# Fitting a minibinder to the helices of ribosomal protein uL29

A surface that mixes exposed aromatic rings with lysines and arginines poses a chemical problem: a binder must cover the nonpolar groups while leaving the charges paired or solvated. The target here, large ribosomal subunit protein uL29 from Ruminiclostridium cellulolyticum, presented such a surface to a 94-residue minibinder. All structures and outcomes below were computed rather than measured, and real binding may differ.

Target sequence: MKASEIREKDIVELNKELGELKSELFKLRFQLATNQLENPMKLKDVKKSIARVKTIIREKELSGNNK

Starting binder: SMSEKEFMKELKRMIERKARVIAKRLLKEGRLDASEEEIEELNEEVDPDDEDEVEGVDVDSLEFSDLYDRAWLIAADREINRLVPEWLEELRAQ

Backbone model:
């Protein structure tokens, strides 16, 4: 998900998506440990999405609450 | 041995509890910039059942949220890699 798309959402929506991304990351790591994950790049993509969402949440909070 | 659904649920709960203990300790000690190595060492030390023993921590703060997420990522990686193979062996032994 691109940073520009993430910035269009408010903090409440972003925190909800962050929770969903964390659940997906747990599931993917579990699949990798059980040799059920065919594409390990999915882990990298989810980790990148988590990092982007967290960065933008932090930016919104520092710039004066969730605008 | 536990079913996959039950095992995933208990593993996730244990990881979340560990991450909260780690984050509470770090925040209380003012170690907001703890390294990954320091967090990994704490993950080896903490007991998830000690979650309620750390008091006086503002769990609604941004600092706690950041420490929790950092601890969660490390605990998830370590505990999944350690416990899933053990669980799989238990299934084969049945």
């Amino acid at each position: 998900m691109k940073a520009s798309e993430i910035r269009e959402k408010d903090i409440v929506e972003l925190n909800k998506e962050l929770g969903e991304l964390k659940s997906e990351l747990f599931k993917l790591r579990f699949q990798l440990a059980t040799n059920q994950l065919e594409n390990p790049m999915k882990l990298k993509d989810v980790k990148k999405s988590i990092a982007r969402v967290k960065t933008i949440i932090r930016e919104k909070e520092l710039s004066g609450n969730n605008k | 041995s536990m079913s996959e659904k039950e095992f995933m649920k208990e593993l996730k709960r244990m990881i979340e509890r560990k991450a909260r203990v780690i984050a509470k300790r770090l925040l209380k000690e003012g170690r907001l910039d703890a390294s990954e190595e320091e967090i990994e060492e704490l993950n080896e030390e903490v007991d998830p059942d000690d979650e309620d023993e750390v008091e006086g921590v503002d769990v609604d703060s941004l600092e706690f949220s950041d420490l929790y997420d950092r601890a969660w990522l490390i605990a998830a990686d370590r505990e999944i890699n350690r416990l899933v193979p053990e669980w799989l062996e238990e299934l084969r032994a049945q």

Each variant was built on the best design so far, called the template, and compared with it. Residues belong to the binder unless identified as the target's.

## The target's lysines and F26

Variant 1 combined V21I, at a helix 1 position with no lasting target contact, and D69W, which removed salt bridges from helix 3 to target K22 and K54. The pair did essentially nothing to predicted binding and was dropped. W69 lay against target K22, I50 and K54, so nonpolar contact may have roughly repaid the lost charge pairing.

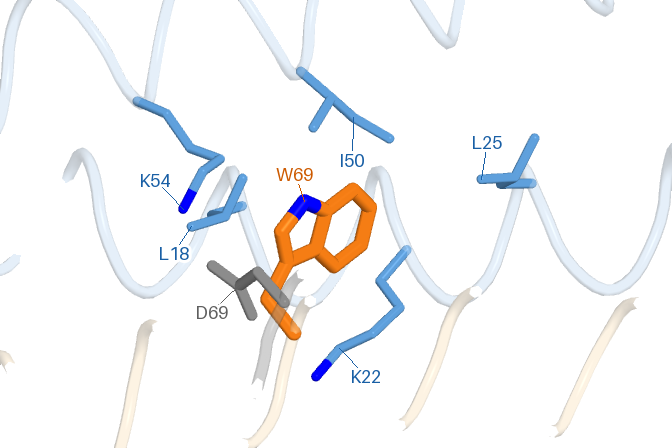
D69W beside target K22, I50 and K54, with the old side chain gray, the new one orange and target residues blue. The close-ups each come from a single predicted structure, whose polar contacts are dashed; the text counts only contacts that most of the models share.

Variant 2 paired D69W with K12E, where lysine had hydrogen-bonded to target S23 and touched target F26. For this binder, the swaps helped predicted binding, and both entered the template. E12 kept the lysine's contacts, W69 met target L18, K22 and I50, and target K22 gained a salt bridge from E16 and a hydrogen bond from Y68. Comparison with variant 1 suggested that K12E mattered, alone or with W69, perhaps because an acid suited this basic surface.

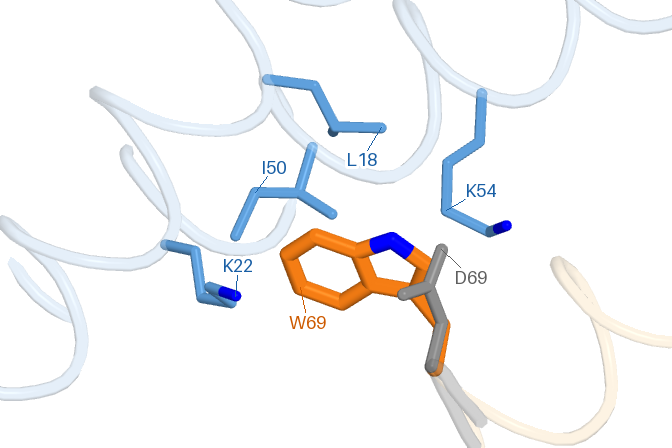
D69W among target L18, K22, I50 and K54.

Variant 3 carried L11V and E12V. L11 had rested on target F26 and F30, and E12 on target S23 and F26. The swaps lowered predicted affinity and were discarded. Both valines touched only target F26, and E4 lost a hydrogen bond to target Q36. Shorter reach or valine's weaker helix preference may have been responsible.

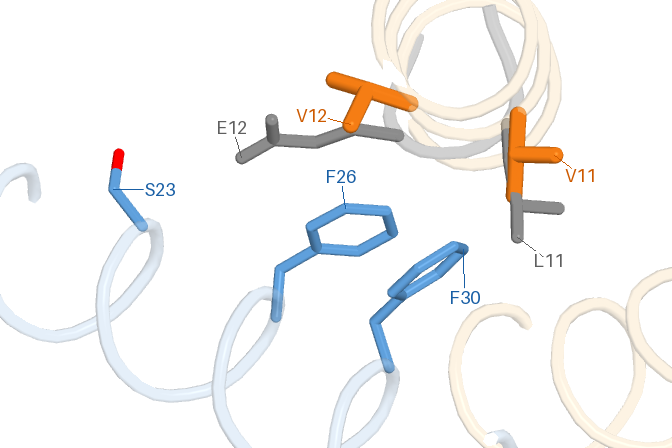
L11V and E12V near target S23, F26 and F30.

Variant 4 joined E12V to W69D, replacing the ring that met target L18, K22 and I50. Relative to the template, it reduced modelled binding and was not kept. D69 recovered its salt bridges, but V12 could not hydrogen-bond to target S23, and L11 slipped off target F30. Either swap could have caused the decline.

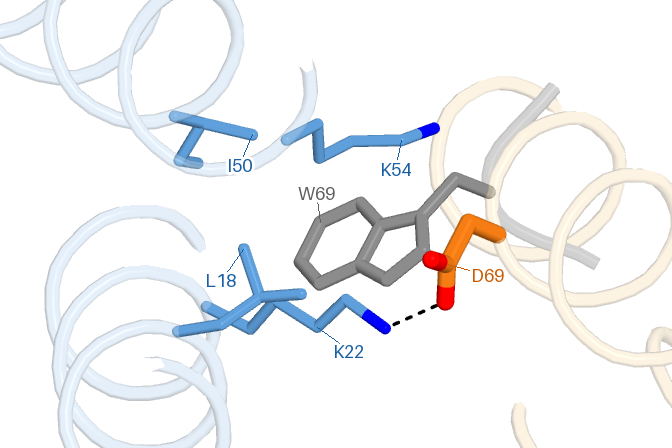
W69D facing target L18, K22, I50 and K54.

## Helix 3 along target L25, R29 and F30

Variant 5 introduced F7L, at a contact with target F30, and A76L, where alanine only grazed target R29. The combination helped computed binding and became the template. L7 still touched target F30, while L76 spanned target L25, F26 and R29, although E12 lost its hydrogen bond to target S23. Leucine plausibly filled space that alanine had left empty, but its contribution was not separated from that of F7L.

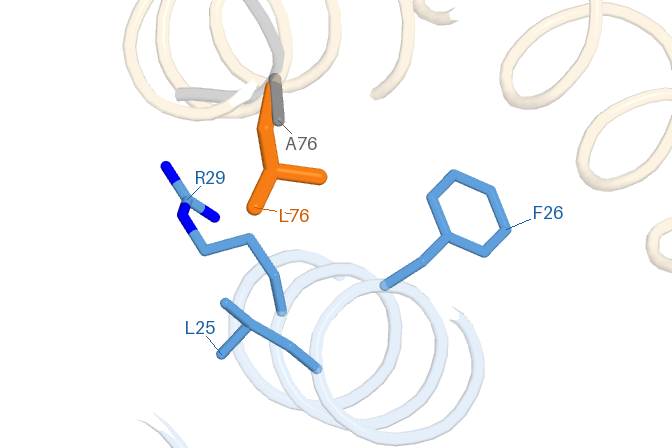
A76L against target L25, F26 and R29.

Variant 6 made the swaps E44D, at a helix 2 position without regular target contact, and W87Y, where tryptophan brushed target F30 and T34. Predicted affinity stayed about the same, and the template stood. Neither new residue engaged the target consistently, suggesting that both positions were peripheral.

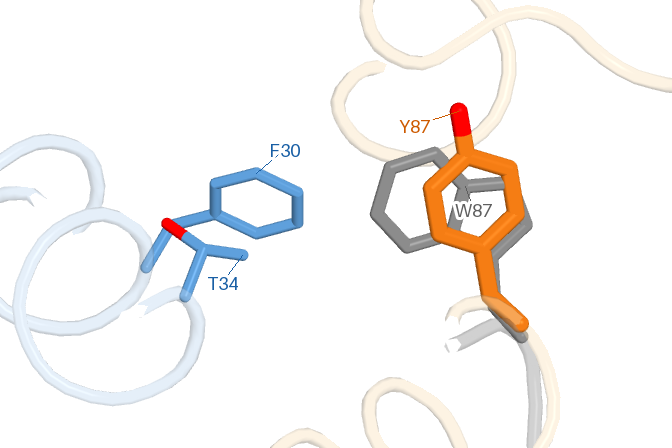
W87Y with target F30 and T34.

Variant 7 combined W69D with L76G. W69 had covered target L18, K22, I50 and K54, and L76 target L25, F26 and R29. The variant sharply reduced predicted binding and was discarded. D69 paired with both target lysines, but G76 made no stable contact, E16 and Y68 released target K22, and W72 left target F26. Glycine probably opened a gap and may also have loosened the helix.

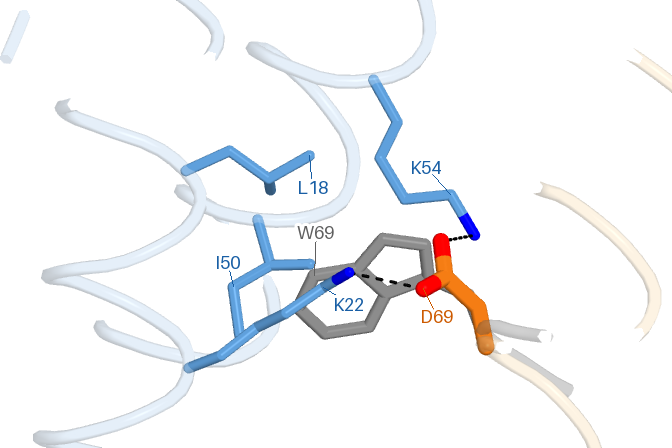
W69D beside target L18, K22, I50 and K54.

Variant 8 carried L73M, where leucine scarcely reached target L25, and N81D, where asparagine hydrogen-bonded to target R29. For this binder, the pair helped predicted binding slightly and was carried forward. M73 contacted target L25 and I50, D81 formed a salt bridge with target R29, and I80 reached target F30. Methionine's flexible length, the added charge pair, or both could explain the small gain.

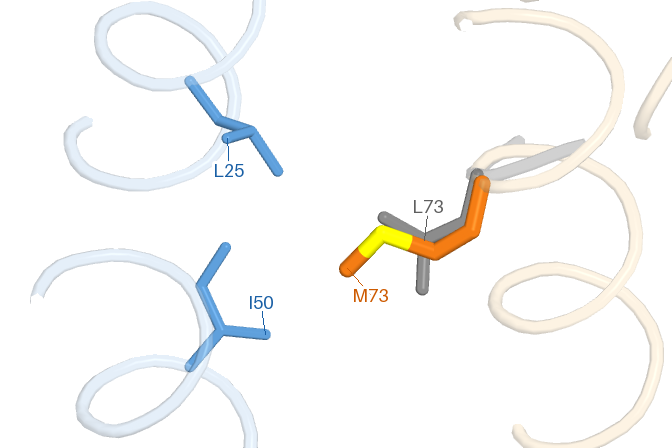
L73M next to target L25 and I50.

## Polar contacts at target K22 and R29

Variant 9 paired E4Q, at a contact with target F30, and W69D, again removing the ring from target L18, K22, I50 and K54. The swaps left modelled affinity about unchanged and were not adopted. Q4 kept its contact, and D69 formed salt bridges with target K22 and K54. E16, Y68 and W72 lost the same contacts as in variant 7, which pointed to L76G as the likelier cause of that large drop, although the templates differed.

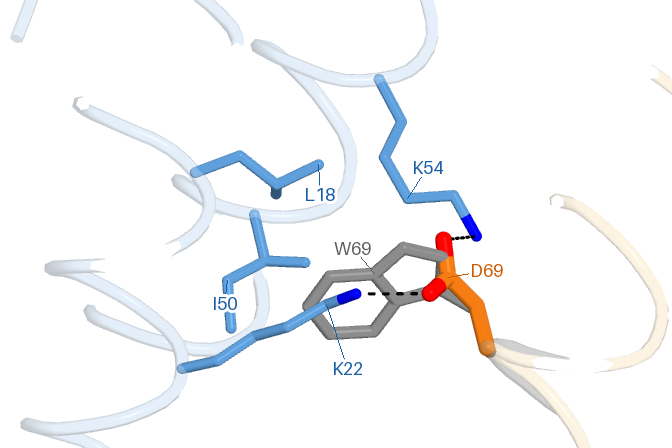
W69D with target L18, K22, I50 and K54.

Variant 10 introduced Y68Q and D81L, replacing a hydrogen bond partner of target K22 and a salt bridge partner of target R29. It reduced predicted binding slightly, so the template was retained. Q68 found no steady partner, L81 only skimmed target R29, and W72 lost target F26. The two polar interactions appeared to be worth a modest amount together.

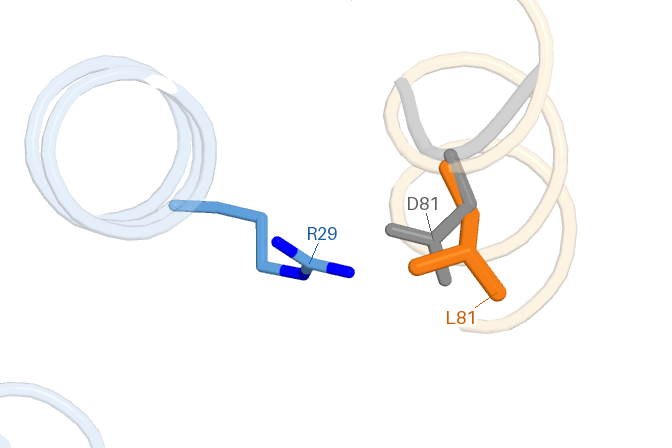
D81L beside target R29.

## The two ends of the interface

Variant 11 combined E4S with V84L. E4 had leaned on target F30, and V84 on target F30 and A33. The pair greatly hindered computed binding and was dropped. S4 made no lasting contact, L84 touched target F30 and T34 but not target A33, and both L7 and I80 lost target F30. The larger leucine may have pushed its neighbors off that ring, or serine may have been too short to help enclose it.

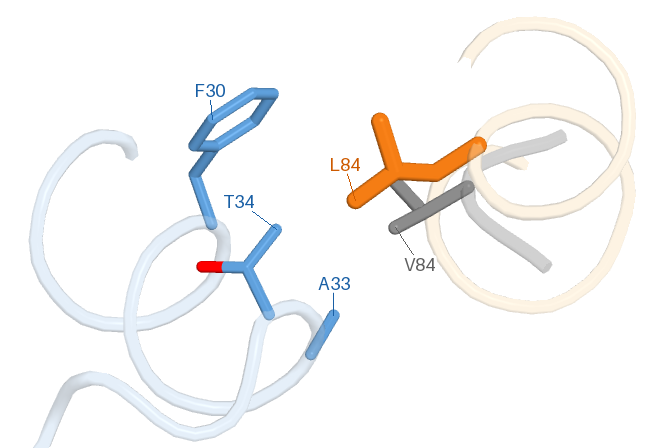
V84L near target F30, A33 and T34.

Variant 12 carried L62K and D66E. Binder L62 had touched target E61 and L62, while D66 had no consistent partner in this template. Predicted affinity was essentially unchanged, and neither swap was kept. E66 formed a salt bridge with target K54, but K62 sat against the positively charged target R58, so attraction and repulsion may have cancelled.

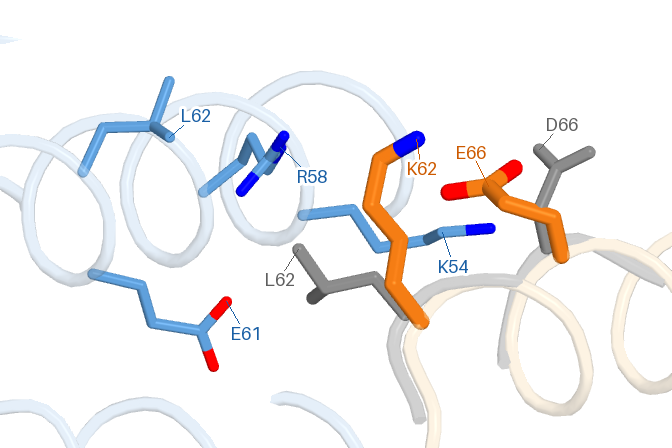
Binder swaps L62K and D66E with target K54, R58, E61 and L62.

## Helix 1 opposite target S23 and F26

Variant 13 joined E12I, at a contact with target F26, to Y68E, at the hydrogen bond to target K22. Relative to the template, it greatly reduced modelled binding and was discarded. I12 touched target S23 and F26, E68 had no stable partner, and E4, L7 and M8 all lost target F30. D60 also came near the like charge of target E61. These scattered changes suggested that the binder had shifted, though neither swap could be blamed alone.

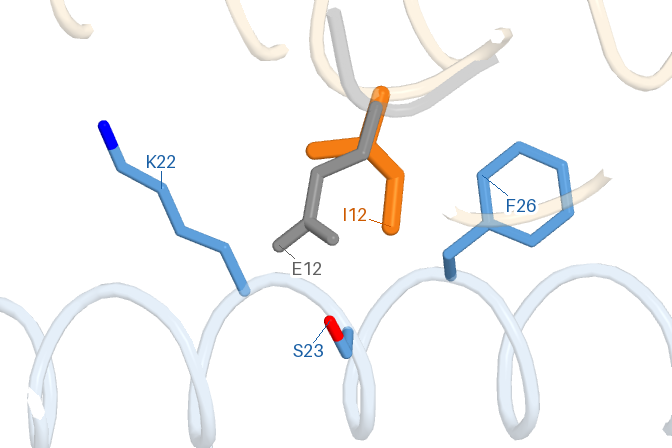
E12I near target K22, S23 and F26, with the old binder laid onto the new pose.

Variant 14 paired L11V, where leucine touched target F26 and F30, with E12A, where glutamate touched target F26. For this binder, the swaps were predicted to be binding-neutral, and the template stood. Both new residues contacted only target F26. This tolerance made E12V the likelier liability in variant 3, perhaps because branching near the backbone fitted position 12 poorly, although the template had changed in between.

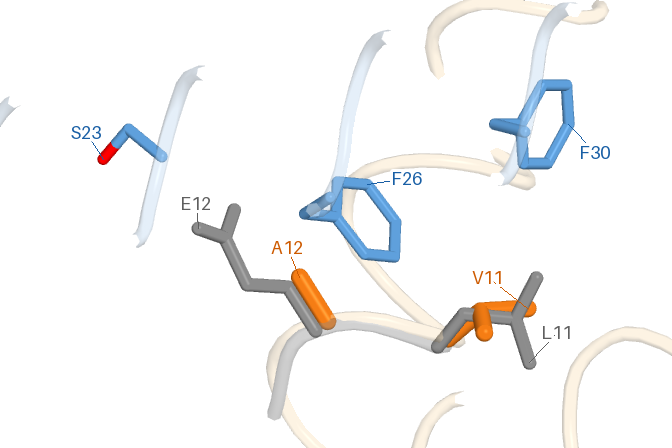
L11V and E12A with target S23, F26 and F30.

## The whole interface

The best design was variant 8, which carried F7L, K12E, D69W, L73M, A76L and N81D. It was predicted to bind far better than the starting design, and its interface was modelled with confidence.

Final binder: SMSEKELMKELERMIERKARVIAKRLLKEGRLDASEEEIEELNEEVDPDDEDEVEGVDVDSLEFSDLYWRAWMIALDREIDRLVPEWLEELRAQ

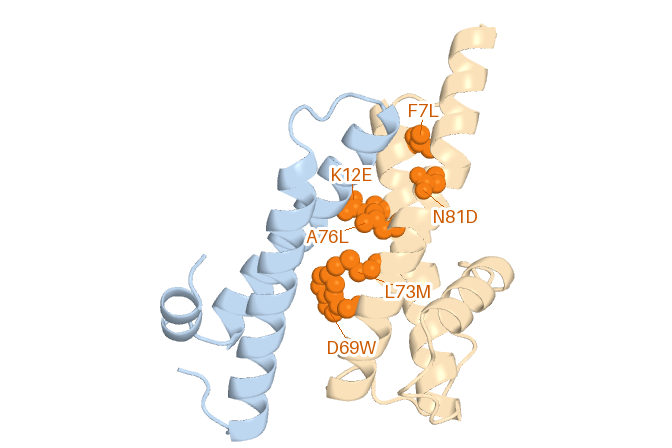
The final complex, with the target pale blue, the binder pale orange and side chains that differ from the start as orange spheres.

The predictions favored continuous nonpolar cover over target L25, F26 and F30, supplied by L7, M8, L11 and I15 in helix 1 and by W72, M73, L76, I80 and V84 in helix 3. Leucine at position 76 appeared especially useful, while position 69 accepted either a tryptophan for packing or an aspartate for salt bridges. Around this core, the favored design met basic residues with polar partners: E16 and Y68 for target K22, and D77 and D81 for target R29. Position 12 suited glutamate and tolerated alanine.

The predictions disfavored variants with glycine at 76, valine or isoleucine at 12, or serine at 4 together with leucine at 84, although each swap was tested alongside another. Above all, they favored keeping the target's exposed rings covered, since every large decline came with several binder side chains withdrawing from target F26 or F30.